# Tuning a nanobody against an SCP-2 sterol transfer family protein

The target is an SCP-2 sterol transfer family protein from Micromonosporaceae.

Target sequence: MSHAADDDIEAFFDRVARFGYEPRLERTSGTMRFEIFDDQRADQETDHWLVTFSRGHLDASRGQHPADTVIRIDRATFRDLITGRANMVENWLRNRVQAFGAPTLLFQFWLIPGLFPGPPDADHPRDFVRRARR

Starting nanobody, numbered sequentially: QVKLEESGGGLVQAGRSLRLSCAASEHNFSNYVMGWFRQAPGKERESVAVISGDGGLISYADSVKGRFTISRDNAKKTLYLQMNSLKPEDTAVYYCAAVNLYDASDKSWGQGTQVTVSS

Predicted structure:
């Protein structure tokens, strides 16, 4: 099926793996695995992506690994979140994003400046990213 | 379950300001990511602003950036939305929402408060 749909999700996790360090998460460690399924194609295999937080450093890899928190989300909804067309808190409240375990990492992850295109924040996300590189 | 109660809505002329409040029931208020959302007639509910438990991370919708300020007072268990330079397109029912960072089943919406901006 469409290459653009699958490429977008893989490209997002490549960005996560290359993000480096977020200073606001310096005291944050743990693992979060995304289970991305497709309601419209029951035969579609579920994608599994593990995001690792290690004292503010991010990594991402494909695979069904054990994690502290597992996030189950429909592929279309996930795509809307990573392109800025949807809000994480709203979709959580509507059960379109379901967490098993504490959802702390999910919301901290979503709020990382410069990682997601989409809603503006009060500060300059690009400025935070530039300052964090040093 | 956290219980939320919005207040501060009303009818106001364009260019003026309003401040919304959302009172929460739970002692562990800082455990919650909080947000303001709005729903205009005939439209889907949309995010306006979201704030982390300690207030350190904030996100705004493009349409309100520079005009609206989200804040929280964890000692008073209250979330605020300061809305300056109001426009008719800001007319909506405004909802607060909360999700507990440590308990996935503990999340809720408030009942909403109407904001109407006349030109």
């Amino acid at each position: 099926m469409s290459h653009a749909a699958d490429d977008d999700i893989e490209a997002f996790f490549d960005r996560v793996a290359r993000f480096g360090y977020e200073p606001r998460l310096e005291r944050t460690s743990g693992t979060m695995r995304f289970e991305i399924f497709d309601d419209q194609r029951a035969d579609q295999e579920t994608d599994h992506w593990l995001v690792t937080f290690s004292r503010g450093h991010l990594d991402a890899s494909r695979g069904q690994h054990p994690a502290d928190t597992v996030i189950r989300i429909d592929r279309a909804t996930f795509r809307d979140l990573i392109t800025g067309r949807a809000n994480m808190v709203e979709n959580w409240l509507r059960n379109r994003v379901q967490a098993f375990g504490a959802p702390t990492l999910l919301f901290q992850f979503w709020l990382i400046p410069g990682l997601f295109p989409g809603p503006p924040d009060a500060d300059h996300p690009r400025d935070f990213v530039r300052r964090a590189r040093r | 379950q956290v219980k939320l109660e919005e207040s501060g809505g009303g009818l106001v002329q364009a260019g003026r300001s309003l401040r919304l409040s959302c009172a929460a029931s739970e002692h562990n208020f800082s455990n919650y990511v909080m947000g303001w959302f709005r729903q205009a007639p005939g439209k889907e509910r949309e995010s306006v602003a979201v704030i982390s438990g300690d207030g350190g991370l904030i996100s705004y919708a493009d349409s309100v950036k520079g005009r609206f300020t989200i804040s929280r007072d964890n000692a008073k268990k209250t979330l605020y939305l300061q809305m300056n330079s109001l426009k008719p397109e800001d007319t909506a029912v405004y909802y607060c929402a909360a999700v507990n960072l440590y308990d996935a089943s503990d999340k809720s919406w408030g009942q909403g408060t109407q904001v109407t901006v006349s030109s």

All structures and outcomes here come from computation, not from laboratory measurement.

## Trial 1: S105Y

Can S105Y matter when the binder's S105, in the CDR3 loop, has no stable contact with the target? Predicted affinity is higher, and the variant becomes the parent sequence, the basis for further substitutions. The tyrosine has no stable partner either. The binding pose shifts, but contacts do not explain the gain.

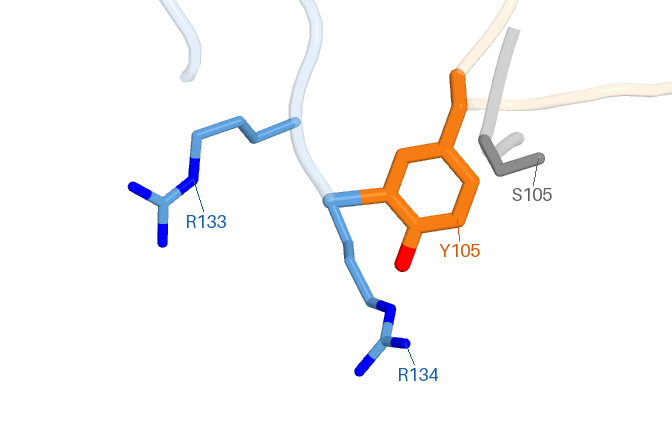
S105Y near target R133 and R134, with the old side chain gray, the new one orange and target residues blue. These views use one predicted model apiece and draw its polar contacts as dashes; only those that persist from model to model count as bonds in the text.

## Trial 2: A104P, Y105D and K107H

In CDR3, A104 touches target W92, Y105 lacks a partner, and K107 lies against target W92 and L93, hydrogen-bonding to N95 and the W92 backbone. What do A104P, Y105D and K107H do together? They are computed to be strongly unfavorable and are dropped. No reliable pose emerges, and the three effects cannot be separated here.

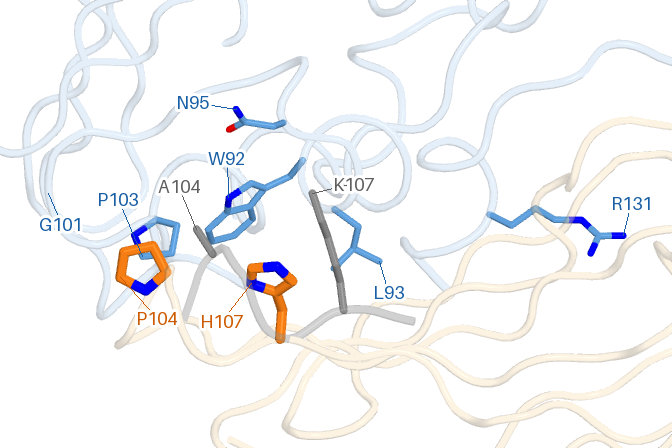
K107H and A104P with target W92, L93, N95 and P103.

## Trial 3: K107H

What about K107H alone, replacing the lysine that reaches target W92, L93 and N95? Predicted affinity is far lower, so lysine stays. The binder cannot be placed with confidence, suggesting that this parent sequence depends on the lysine's reach and hydrogen bonds.

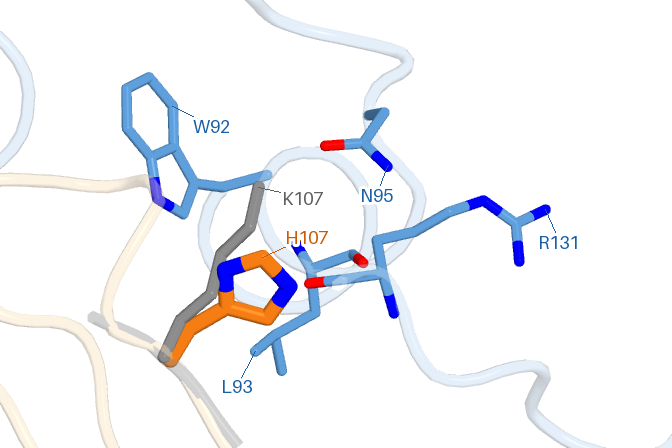
K107H overlaid on the parent pose, with target W92, L93 and N95.

## Trial 4: N100E, Y102F and S108D

Three CDR3 residues only graze the target: N100 at P103, Y102 at P103 and T104, and S108 at L93. How do N100E, Y102F and S108D fare? The set is computed to be highly unfavorable and is discarded. The pose is uncertain. Two added negative charges beside a largely nonpolar surface may be costly, though no substitution is tested alone.

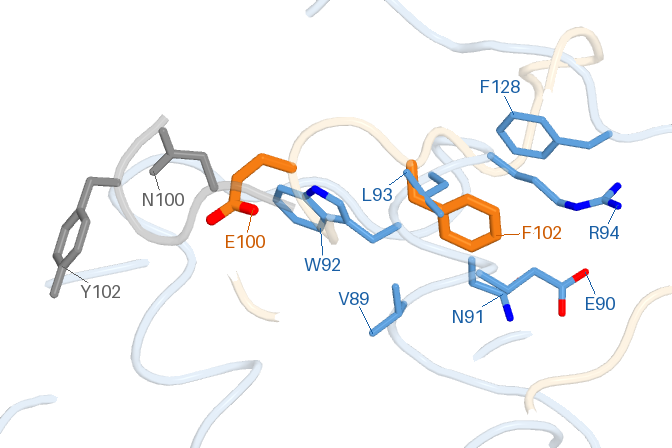
Y102F and N100E overlaid on the parent pose, with target E90, W92 and L93.

## Trial 5: L101Y

CDR3's L101 rests against target T104 and F107, and its backbone hydrogen-bonds to T104. What follows from L101Y? Predicted affinity is much lower, and leucine is retained. No dependable pose is found, perhaps because the larger, rigid ring fits poorly where leucine sits.

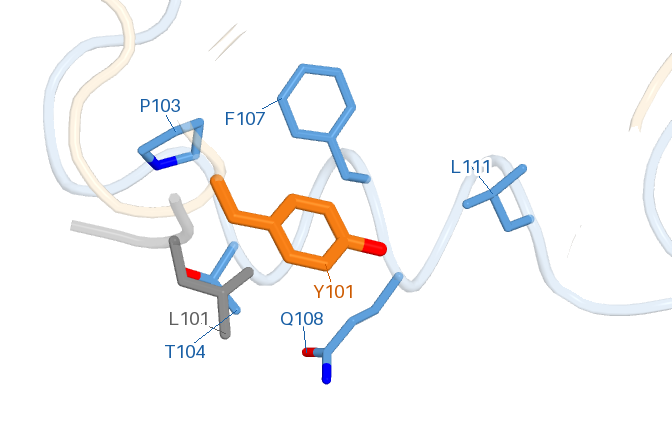
L101Y with target T104, F107 and Q108.

## Trial 6: G56S, L57Y and A104P

In CDR2, G56 skims target R24 and L57 contacts target R24 and L111, while CDR3's A104 meets target W92. What happens with G56S, L57Y and A104P? The combination is computed to be favorable, and all three join the parent sequence.

In a shifted pose, S56 hydrogen-bonds to target R24, and Y57 lies against target W110 and L111. P104 nestles among target W92, P103, T104 and F107, with a backbone hydrogen bond to W92. Binder R45 gains a backbone hydrogen bond to target R94, while binder V33, S47 and V50 lose packing against target F107, N87 and W110, respectively. The new rings plausibly cover nonpolar surface better, but the credit belongs to the set.

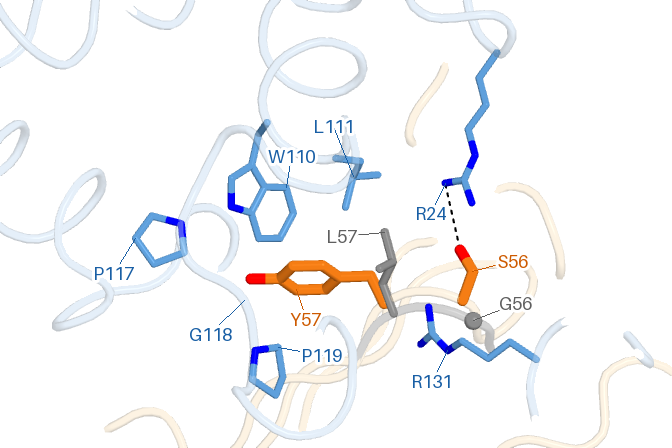
L57Y and G56S, with the old binder overlaid on the new pose, near target R24, W110 and L111.

## Trial 7: Y57N

With binder Y57 now against target W110 and L111, what does Y57N do? Predicted affinity is far lower, so tyrosine stays. The pose moves and asparagine finds no lasting contact, probably being too short and polar for this hydrophobic patch.

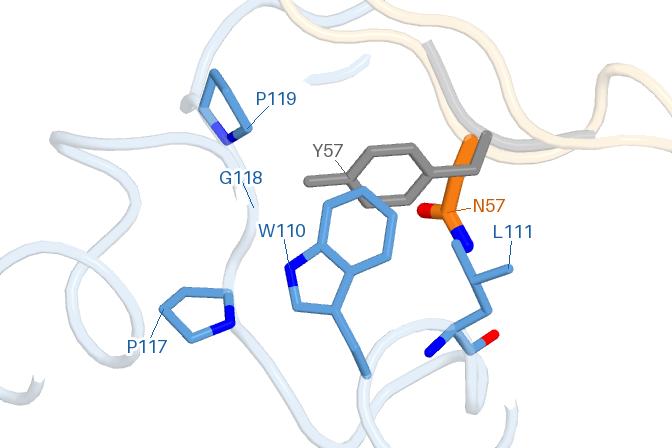
Y57N with target W110, L111 and P119.

## Trial 8: S59D

CDR2's S59 touches target P119. How does adding a charge through S59D play out? It is computed to be strongly unfavorable, and serine is kept. The aspartate forms a salt bridge with target R126, and binder L101 gains backbone hydrogen bonds to target T104 as the pose shifts. These gains do not explain the loss, and they show that a new salt bridge need not improve a design.

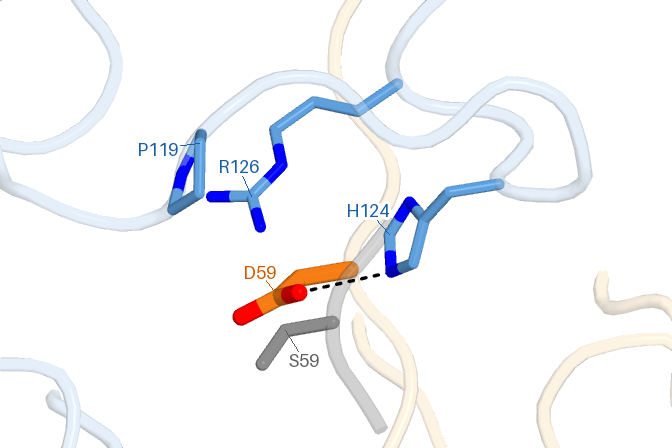
S59D with target P119, H124 and R126.

## Trial 9: A97K, P104E and K107V

Within CDR3, A97 brushes target L93, K107 now leans on L93 alone, and P104 sits among target W92, P103, T104 and F107. Where do A97K, P104E and K107V lead? To much lower predicted affinity, so none is kept. There is no trustworthy pose. Placing charges against nonpolar residues is one possible cause.

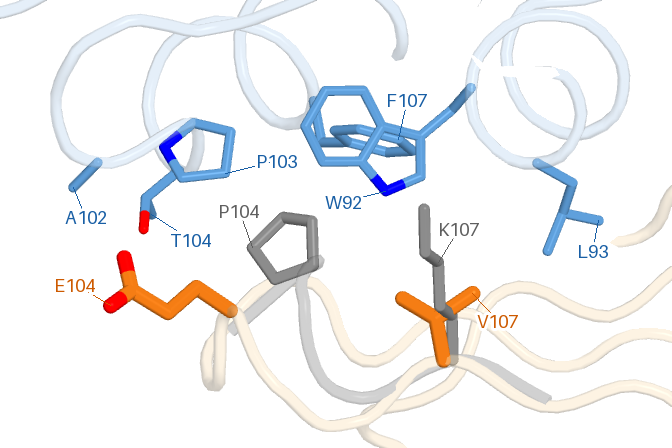
P104E and K107V overlaid on the parent pose, with target W92, L93 and F107.

## Trial 10: Y57S

Y57S keeps a hydroxyl but removes the binder ring that meets target W110 and L111. What is the result? Predicted affinity is lower, and the parent sequence stands. The pose changes and serine, like asparagine, holds no steady contact, which points to the ring as important.

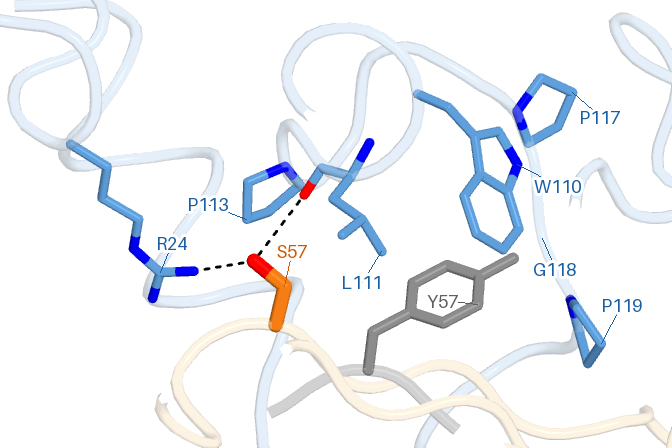
Y57S with target R24, W110 and L111.

## Trial 11: Y105Q

Binder Y105 now contacts target W92 and P103 and hydrogen-bonds to the backbone of target A99. How does Y105Q compare? It is computed to be unfavorable, so tyrosine remains. Glutamine only grazes W92, likely because it lacks a broad aromatic face.

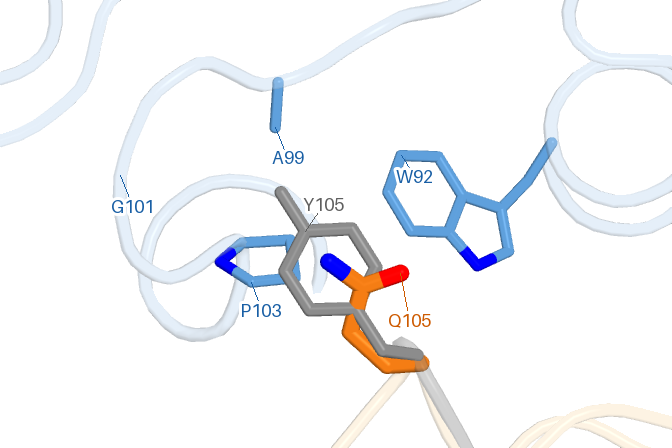
Y105Q with target W92, A99 and P103.

## Trial 12: Y57L, P104A and Y105S

Binder Y57 covers target W110 and L111, while binder P104 and Y105 gather around target W92 and P103. What if Y57L, P104A and Y105S restore the starting residues? Predicted affinity is far lower, and the reversions are dropped. The pose is unresolved. Only G56S remains from the earlier gains, and it apparently cannot make up for the three rings.

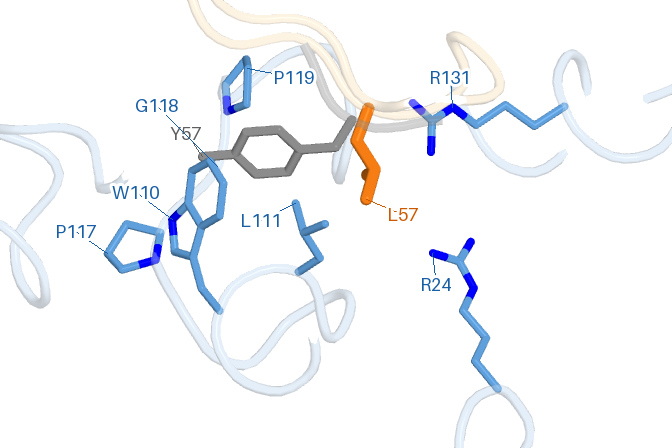
Y57L overlaid on the parent pose, with target R24, W110 and L111.

## Trial 13: K107H

What does K107H do in the present parent sequence, where binder K107 touches only target L93? It is computed to be strongly favorable and is carried forward. Histidine keeps the L93 contact and the pose shifts: binder D54 forms a salt bridge with target R24, and binder Y102 meets target Q108.

The same substitution is costly in trial 3. Since trial 6, however, the lysine has lacked its hydrogen bonds to the target, so replacing it probably sacrifices less while allowing contacts elsewhere.

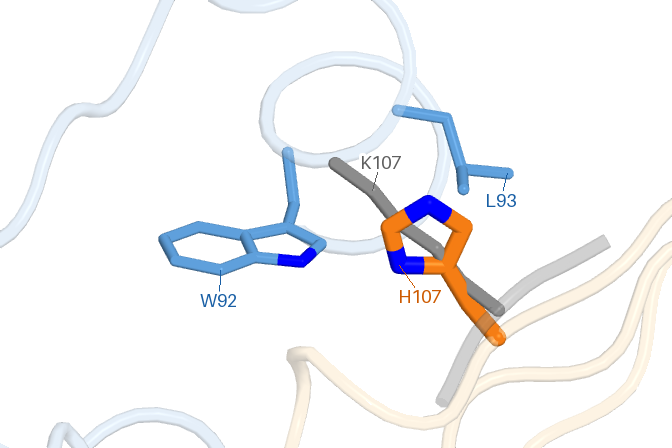
K107H with target W92 and L93.

## Trial 14: Y57L

Y57L keeps a hydrophobic side chain where binder Y57 meets target W110 and L111. How does it do alone? Predicted affinity is much lower, and tyrosine is retained. No convincing pose results. Taken with the asparagine and serine variants, this suggests a need for tyrosine's size and flat shape.

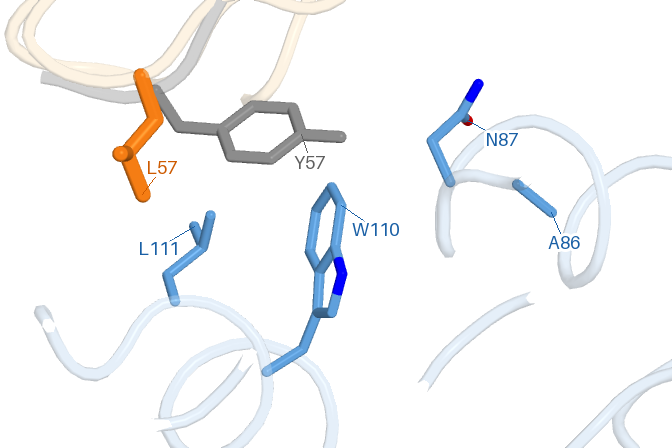
Y57L overlaid on the parent pose, with target W110 and L111.

## Trial 15: I58Y

CDR2's I58 makes only glancing contact with target P119. What comes of enlarging it with I58Y? The substitution is computed to be highly unfavorable and is set aside. The binder's placement becomes uncertain, which the slight original contact does not explain.

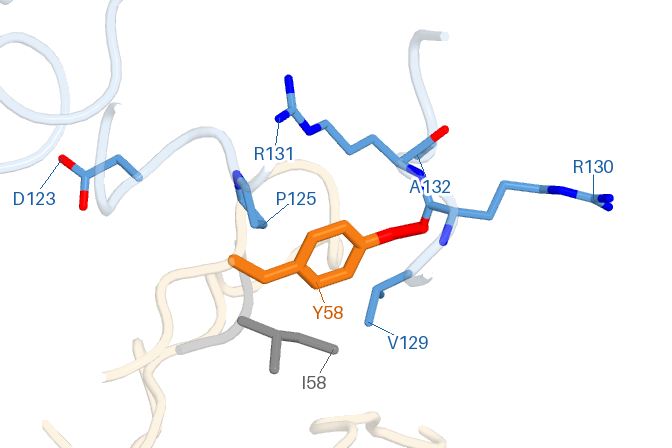
I58Y with target D123, P125 and V129.

## Trial 16: H107M

Binder H107 rests on target L93. How does a flexible, nonpolar side chain fare there in H107M? Predicted affinity is far lower, so histidine stays. No reliable pose is available, but histidine's shape or polarity may matter more than hydrophobicity alone.

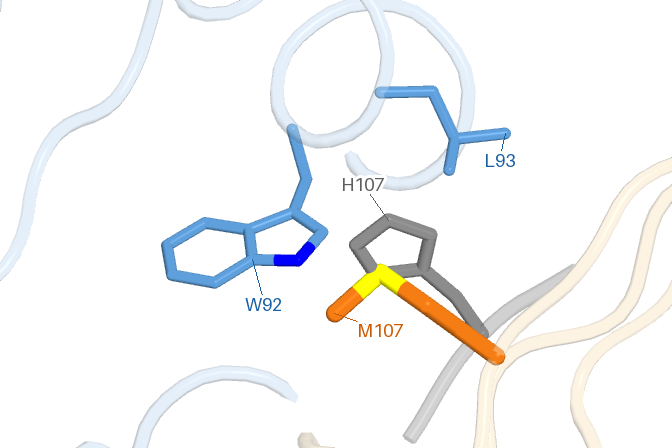
H107M overlaid on the parent pose, with target W92 and L93.

## What this target wants from a binder

The best design comes from trial 13. It carries G56S, L57Y, A104P, S105Y and K107H, and its predicted affinity is far higher than that of the starting nanobody.

Final sequence: QVKLEESGGGLVQAGRSLRLSCAASEHNFSNYVMGWFRQAPGKERESVAVISGDGSYISYADSVKGRFTISRDNAKKTLYLQMNSLKPEDTAVYYCAAVNLYDPYDHSWGQGTQVTVSS

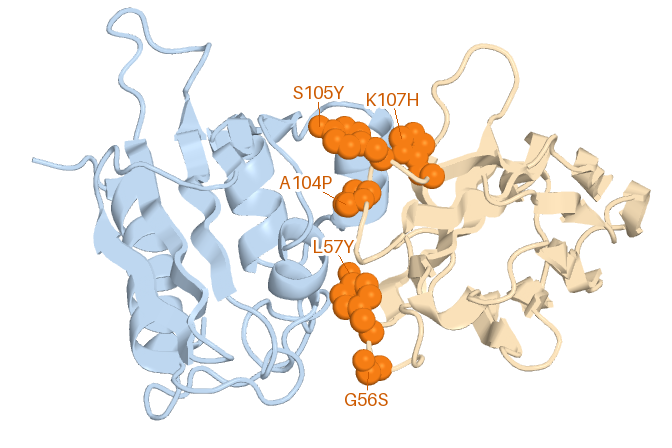
The final complex, with the target pale blue, the binder pale orange and side chains that differ from the start as orange spheres.

The predictions favor a binder that covers the target's hydrophobic helical surface with rings: tyrosine at 57 against target W110 and L111, proline at 104 and tyrosine at 105 around target W92 and P103, and, in that setting, histidine at 107 against target L93. Binder F37, V99, L101 and W109 add nonpolar contact across target V89, L93 and F107. Binder D54 and E44 form modelled salt bridges with target R24 and R94, though neither is varied.

The predictions disfavor smaller replacements for the tyrosines at 57 and 105, tyrosine at 58 or 101, aspartate at 59 and methionine at 107. They also disfavor every tested combination that introduces new charged residues into CDR3.